How can a small helical protein grip a surface made largely of charged side chains and exposed backbone? That is the problem posed by this site on a cupin type-2 domain-containing protein from Actinomycetes. Arginines, aspartates and histidines lie among a few nonpolar groups, and any polar group that a binder covers needs a partner to replace the water it loses. All structures and outcomes here are computed, so they forecast binding without measuring it.

Target sequence: MSPIDLFDRAVHLLPDGTVESGERRMATDGGGWQLAVFHVDSDADVHAEHWEMHPASDEAVCCLRGSLRLYLRPDIAGAPETTVHLTAGTAFLVPRRRWHRFELDEPSDIMSIGLRGGTRQEPV

Starting binder sequence: NEEEEEELLEEVKSQYSFLESKAKHVIKRIKKSPKLSKKTKKKKIKEIKKDMVSLKKAYKKVLKNPKAFAKEFFKKADSLLSKLITFINKHL

Co-folded model of the target and the binder:
């Protein structure tokens, strides 16, 4: 068995304990949790002009290399926006159904772990 | 159920708009890339445009019959987005 190239494929963790490689799923239900890696060089690569939300699970957003900011959109009108700074070796746990977006400080490698079924985007 | 259909249509419209934006961004990145040959740039841009035509056809079906065609649309949109992200990961 060969190592999986994470920039090419995702890792899928199925409810029965099976772990396999597969195509990256972005908004469809794959039957299990997905570990996916993204190489990003600019705000456009992380879709900085869009909020994103995952209804199916909390999400671990991990910075493997570089530096970026994660913004949580307020749930309640007038509430303060949350800003999280992620640097290499750190992660933030985004609660399910929370709208979030990213901006880069520099080129980065990001790892996402979550259930991506039902994922939605909205313009800023 | 009119409410469910309207909500589904808004989700489809939002996702289609997002994919248009992403595809345009990736095409721009490809054109400016110093790492890719002229042949690769032309081939990949043509492929992305063809995929967007296919997605637009699926989108039009959803506009006429949302419940019948939404699943097919989301599957095509997801596949296209995955391919665009993989190309960035590996080649840009």

The 92-residue binder meets the target with its first and third helices. Each design is compared with its parent, the best design up to that point.

## Position 88

What happens when binder Ile88 is changed to Ser? Predicted affinity rises, and this design becomes the parent. Both side chains only graze target His39 and Asp45. Elsewhere, binder Thr86 settles against target Asp8, while binder Lys22 loses its hydrogen bond to the backbone of target Asp45. These small changes do not clearly explain the gain.

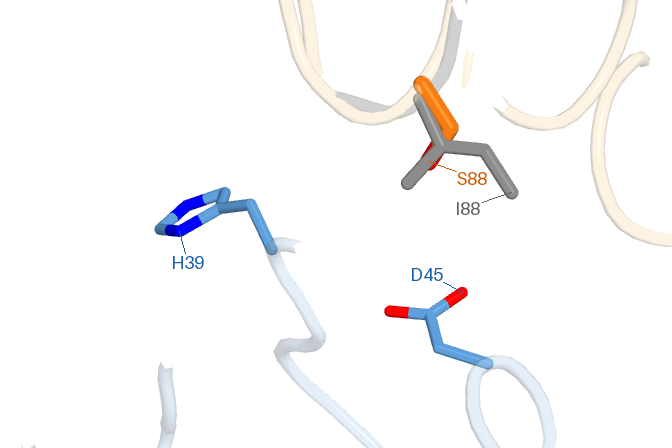
Ile88 to Ser beside target His39 and Asp45, with the old side chain gray, the new one orange and target residues blue, as in all the close-ups. Here and below, any dashes link polar atoms that lie close in one sampled model; only those that persist from model to model count as bonds in the text.

## Position 81

Does changing binder Leu81 to Tyr matter? Predicted binding is about the same, so Leu stays. Leucine rests on target Met26, and the larger ring also reaches target Arg24 and Arg25. However, binder Ile85 loses touch with Met26 and binder Glu11 stops packing on target Arg120, so gains and losses may cancel.

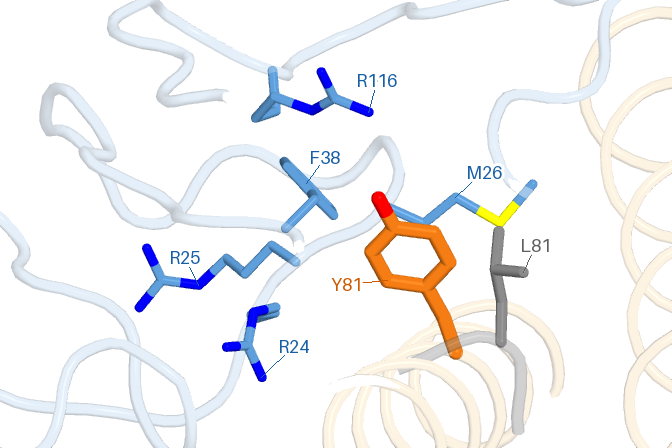
Leu81 to Tyr near target Arg24, Arg25 and Met26.

## Positions 89 and 90

What follows from changing binder Asn89 to Asp and Lys90 to Ser? Predicted binding is weaker, and the parent stands. Asn89 hydrogen-bonds to the backbone of target Phe7, Val37 and His39, whereas Asp, which lacks the amide's donor group, forms a salt bridge with target Arg24 instead. Ser90 bonds to the Phe7 backbone but gives up lysine's salt bridge with target Asp5. Either loss could be responsible.

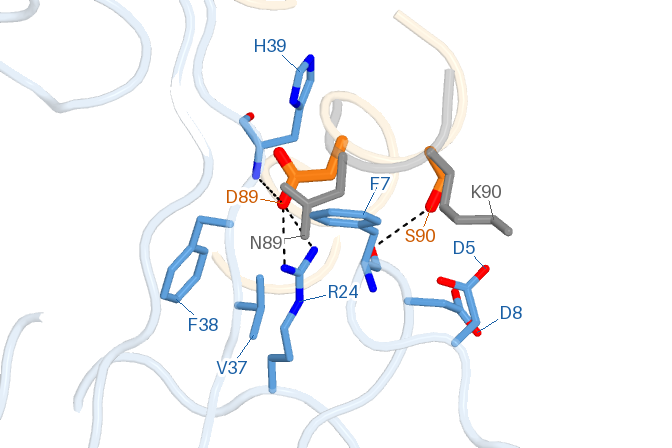
Asn89 to Asp and Lys90 to Ser among target Asp5, Phe7, Arg24, Val37 and His39.

## Positions 14, 78 and 82

How does the binder fare with Ser14 to Asn, Asp78 to Asn and Ser82 to Asp? Predicted affinity rises, and all three replacements pass into the new parent. Asp82 keeps serine's hydrogen bond to the backbone of target Arg24 and adds a salt bridge with its side chain, despite the like charge of target Glu23 nearby. Asn78 retains the bond to the target Met26 backbone but drops those to Ala27 and Thr28, and Asn14 loses serine's bond to the target Gln121 backbone.

Meanwhile, binder Glu10 pairs with target Arg120, and binder Glu11 bonds to the backbone of target Gly118. The new charge pairs are a plausible source of the gain, though no single replacement can be credited.

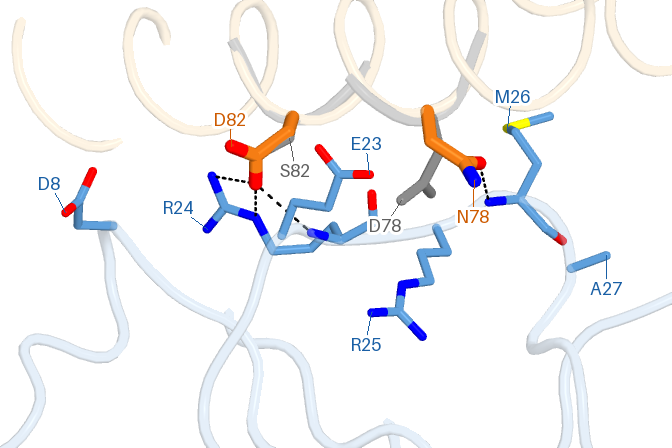
Asp78 to Asn and Ser82 to Asp along target Glu23 to Ala27, with the old binder laid onto the new pose.

## A ring at position 78

What does changing binder Asn78 to Phe do? Predicted affinity falls sharply, and Asn is kept. The ring lies on target Ala27 and Thr28 but cannot replace the amide's hydrogen bond to the target Met26 backbone. The binder shifts, and its Glu10 and Glu11 lose their bonds to target Arg120 and Gly118. A small polar group seems to help hold the whole binder in register.

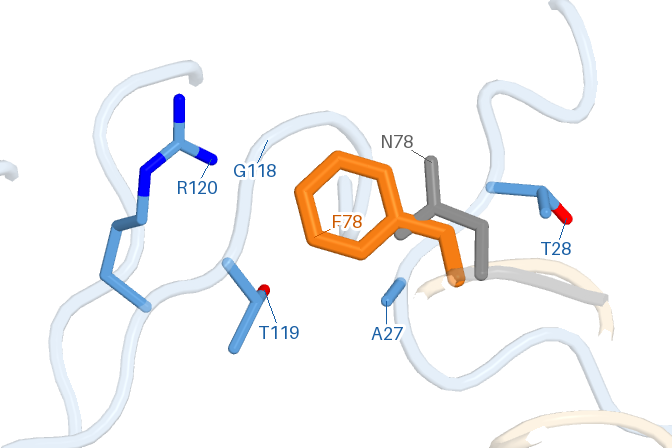
Asn78 to Phe near target Ala27 and Thr28, with the old binder laid onto the new pose.

## Aspartates at positions 11 and 18

What if binder Glu11 and Phe18 both change to Asp? Predicted binding is far weaker, and neither is adopted. In the parent, Glu11 reaches the target Gly118 backbone and Phe18 nestles among target Met26, His47 and Gln121. The variant has no reliable placement, so its contacts are unknown. A shorter reach at 11 or a charge in place of the ring could each be costly.

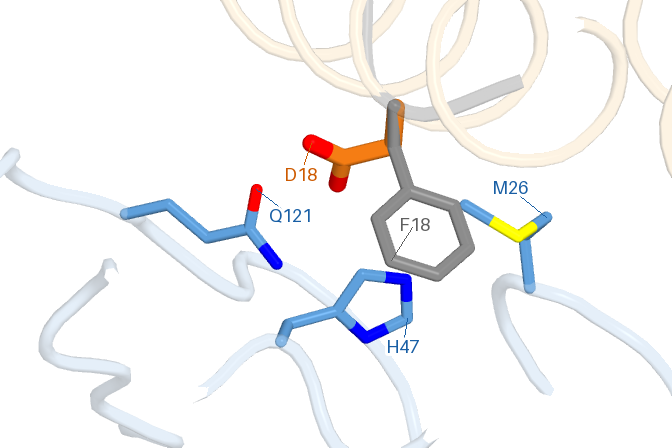
Phe18 to Asp near target Met26, His47 and Gln121, with the variant laid onto the parent's pose.

## Position 11

What is the effect of binder Glu11 to Gln alone? Predicted affinity drops steeply, so Glu remains. Glutamine is nearly the same size, yet it loses the hydrogen bond to the target Gly118 backbone and only brushes target Ala27 and Thr119. The charge probably matters, since a carboxylate is a stronger hydrogen-bond acceptor than an amide and target Arg120 is close by.

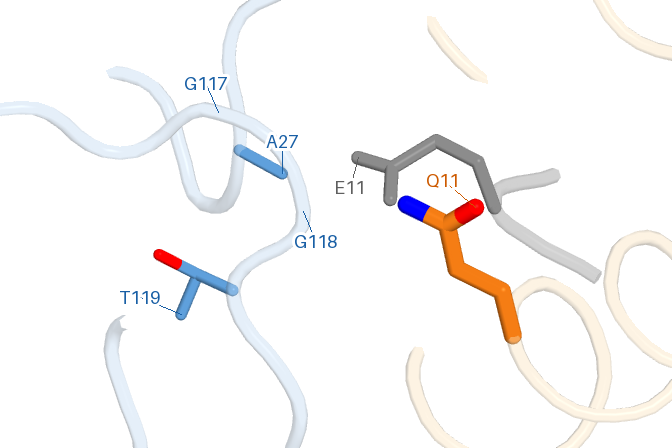
Glu11 to Gln near target Ala27, Gly118 and Thr119.

## Glutamates at positions 14 and 82

How do binder Asn14 to Glu and Asp82 to Glu perform together? Predicted binding is much weaker, and the parent is retained. Asn14 has little contact to lose, whereas Asp82 engages both the backbone and side chain of target Arg24. A longer acid might spoil that fit, or Glu14 might crowd negative charge beside binder Glu10 and Glu11. With no dependable model of this complex, the cause stays open.

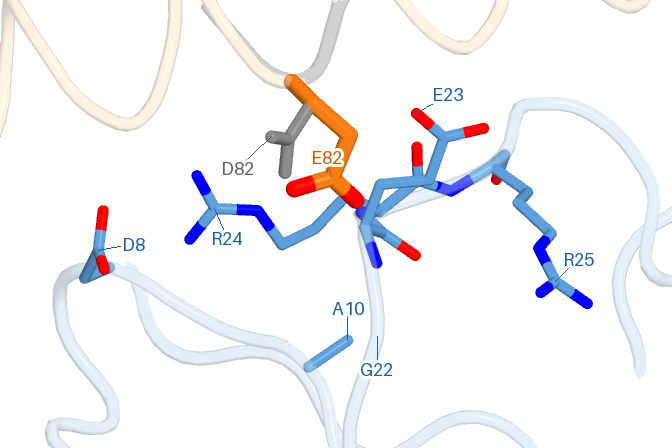
Asp82 to Glu near target Glu23, Arg24 and Arg25, with the variant laid onto the parent's pose.

## Position 14

What comes of changing binder Asn14 to Met? Predicted affinity is essentially unchanged, and Asn stays. Asparagine skims target Thr119 and Arg120, while methionine packs on target Met26 and Thr119, and binder Glu11 gains a salt bridge with Arg120. The position evidently tolerates a flexible nonpolar chain without profiting from it.

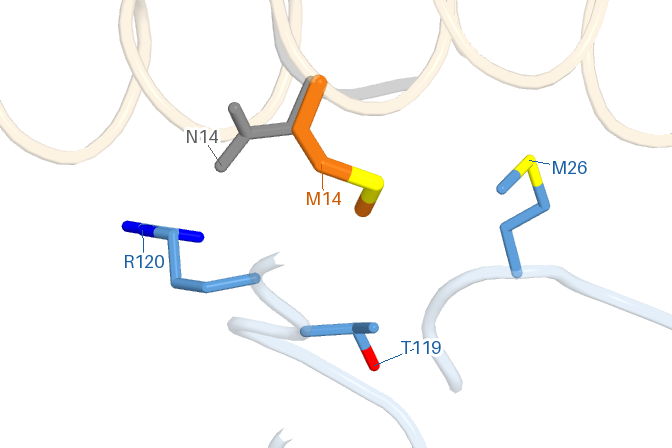
Asn14 to Met among target Met26, Thr119 and Arg120.

## An acid at position 78

What happens with binder Asn78 to Glu? Predicted affinity falls, leaving the parent in place. Glutamate extends the hydrogen bonding from the target Met26 backbone to Ala27 and Thr28. Yet, as with Phe78, binder Glu10 and Glu11 lose their bonds to target Arg120 and Gly118. The longer side chain appears to make local gains at the other helix's expense.

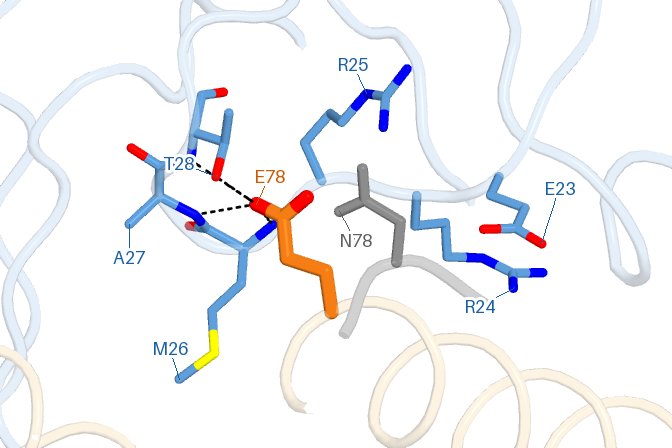
Asn78 to Glu beside target Arg25, Met26, Ala27 and Thr28.

## Positions 21 and 88

What results from binder Ser21 to Met with Ser88 to Leu? Predicted binding is stronger, and both are carried forward. Ser21 has no lasting contact, but methionine reaches the rings of target His47 and His50. Leu88, like serine, hardly meets the target. Binder Lys22 also regains a hydrogen bond to His47, and binder Glu11 pairs with target Arg120. Covering the histidines is a likely benefit, although leucine's preference for helices may contribute too.

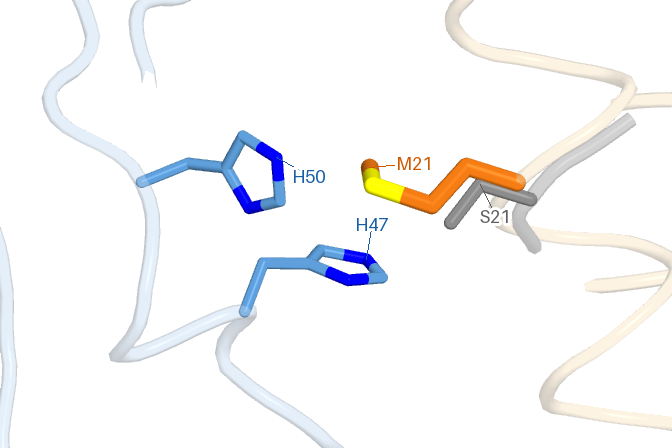
Ser21 to Met beside target His47 and His50.

## Positions 19, 85 and 92

How does the binder respond to Leu19 to Thr, Ile85 to Leu and Leu92 to Phe? Predicted affinity falls a long way, and none is kept. Thr19 loses leucine's contact with target Met26, and Phe92 finds no stable partner. Leu85 keeps isoleucine's contacts with target Arg24 and Phe38 and adds Arg25 and Met26, but the binder moves and its Glu10 parts from target Arg120. Altered packing around Met26 may drive the shift.

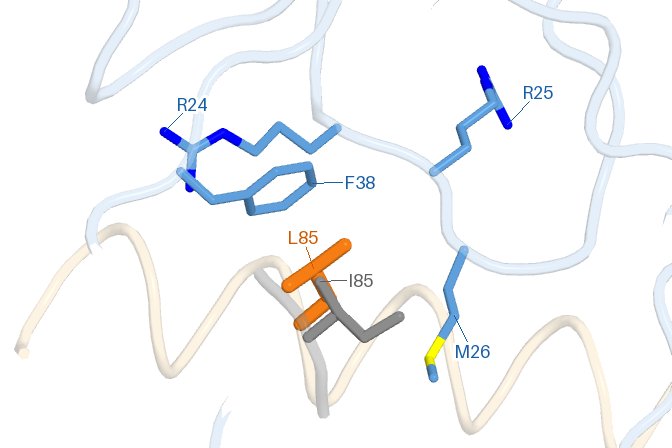
Ile85 to Leu among target Arg24, Arg25, Met26 and Phe38, with the old binder laid onto the new pose.

## Positions 88 and 90

What about binder Leu88 to Tyr with Lys90 to Leu? The result is far weaker predicted binding, and the parent stands. Tyr88 gains a hydrogen bond to target Asp45, but Leu90 gives up lysine's salt bridge with target Asp5 and its packing on target Phe7. The binder is displaced, perhaps by the bulky ring, the lost charge or both.

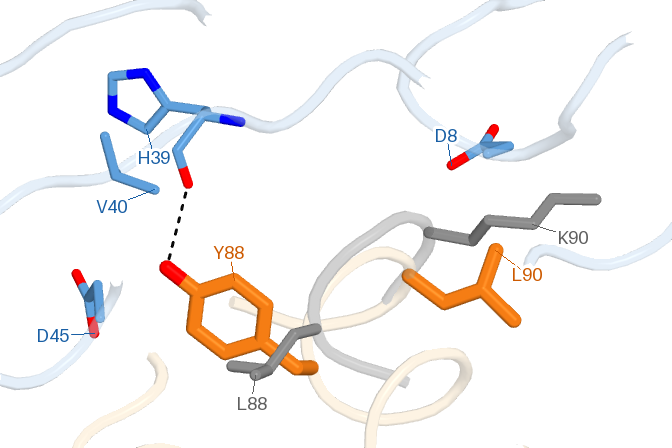
Leu88 to Tyr and Lys90 to Leu near target Asp8, His39 and Asp45, with the old binder laid onto the new pose.

## Position 29

Does binder Arg29 to Lys make a difference? Predicted affinity holds steady, and Arg is retained. Both side chains form salt bridges with target Asp41 and Asp45, which suggests that either long, positive residue can serve this acidic patch.

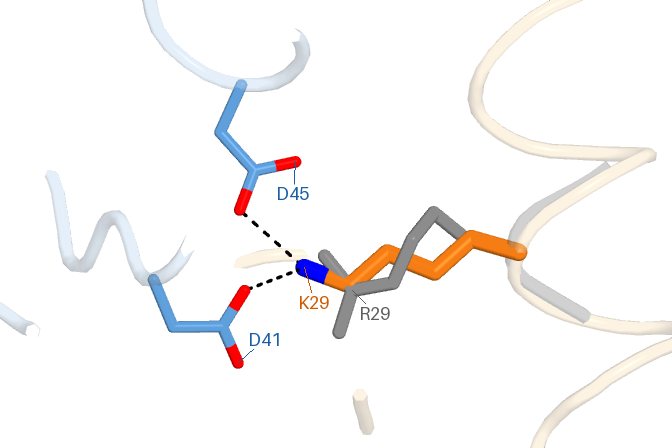
Arg29 to Lys beside target Asp41 and Asp45.

## Positions 14 and 15

What follows from binder Asn14 to Tyr and Gln15 to Trp? Predicted binding weakens, so both are set aside. Tyr14 lies along target Thr119, Arg120 and Gln121 but lacks the bond that Asn14 makes to the Thr119 backbone in this parent. Trp15 keeps glutamine's packing on target Met26, bonds to its backbone and reaches target Ala27. The rings may displace their neighbours, since binder Leu19 loses target Met26 and binder Met21 loses target His50.

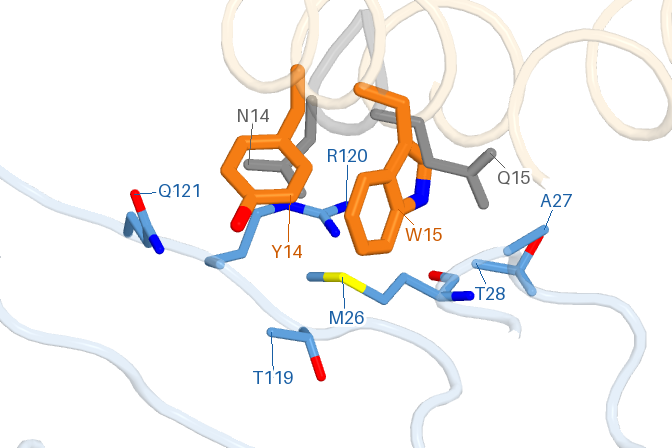
Asn14 to Tyr and Gln15 to Trp near target Met26, Ala27 and Thr119 to Gln121.

## Position 21

How does binder Met21 to Leu compare? Predicted binding is much the same, and Met stays. Leucine keeps the contact with target His50 but not with His47, so a nonpolar side chain that reaches His50 may be enough.

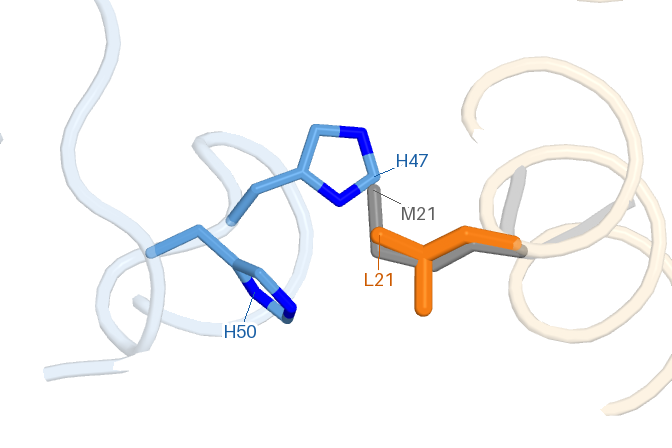
Met21 to Leu beside target His47 and His50.

## Positions 11 and 18

What happens when binder Glu11 to Gln accompanies Phe18 to Leu? Predicted affinity plunges, and the parent is unchanged. No trustworthy arrangement emerges to replace Glu11's bonds with target Gly118 and Arg120 or Phe18's packing on target Met26, His47 and Gln121. Gln11 alone is very costly in an earlier parent, so this design says little about Leu18.

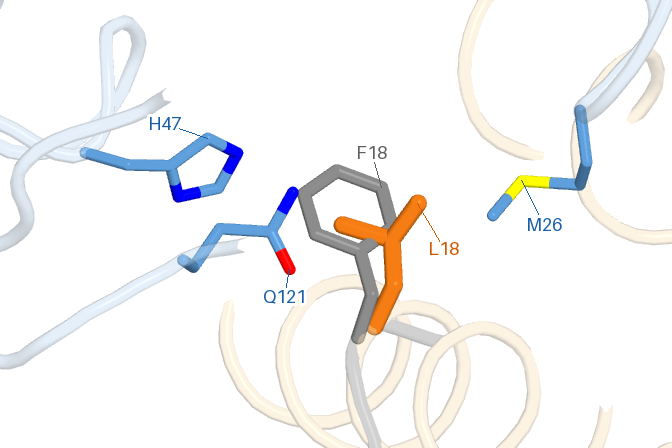
Phe18 to Leu near target Met26, His47 and Gln121, with the variant laid onto the parent's pose.

## Positions 19, 78 and 89

What is the outcome of binder Leu19 to Phe, Asn78 to Glu and Asn89 to Val? Predicted binding is far weaker, and none is adopted. The binder shifts, Phe19 loses leucine's hold on target Met26, and Glu78 bonds to the backbone of target Gly118 instead of Met26. Val89 packs on target Arg24 and Phe38 but cannot make asparagine's backbone hydrogen bonds. Glu78 is unfavorable alone in an earlier parent, and the other replacements may add to the loss.

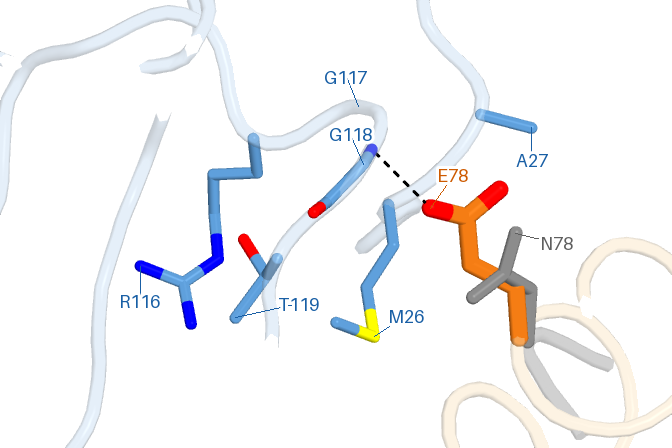
Asn78 to Glu near target Met26, Ala27 and Gly118, with the old binder laid onto the new pose.

## What the target asks of a binder

The best design carries Ser14 to Asn, Ser21 to Met, Asp78 to Asn, Ser82 to Asp and Ile88 to Leu. Its interface is modelled with confidence, and its predicted binding is far stronger than that of the starting binder.

Final binder sequence: NEEEEEELLEEVKNQYSFLEMKAKHVIKRIKKSPKLSKKTKKKKIKEIKKDMVSLKKAYKKVLKNPKAFAKEFFKKANSLLDKLITFLNKHL

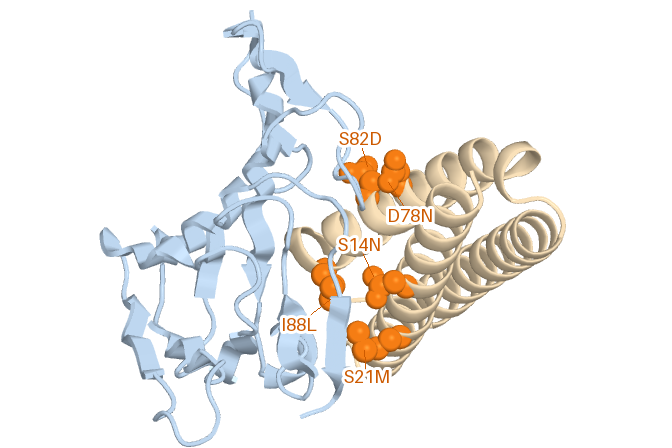
The whole final complex, with the target pale blue, the binder pale orange and the side chains that differ from the start shown as orange spheres.

On the binder's first helix, the predictions favor glutamates at 10 and 11 facing target Arg120, with Glu11 also bonding to the target Gly118 backbone. They favor Met or Leu at 21 against target His50, and Arg or Lys at 29 against target Asp41 and Asp45. Binder Phe18 and Leu19 cover target Met26, although neither is tested alone.

On the third helix, they favor a compact Asn at 78 for the target Met26 backbone. The best design also places binder Asp82 at target Arg24, Ile85 on target Phe38, Asn89 against the target backbone at Phe7, Val37 and His39, and Lys90 beside target Asp5. Support for these comes from their contacts and from combined replacements.

The clearest things to avoid are Gln at binder position 11 and Phe or Glu at 78. Larger side chains that add local contacts often bring no predicted gain, especially when they cost the binder its hold on target Arg120 and Gly118.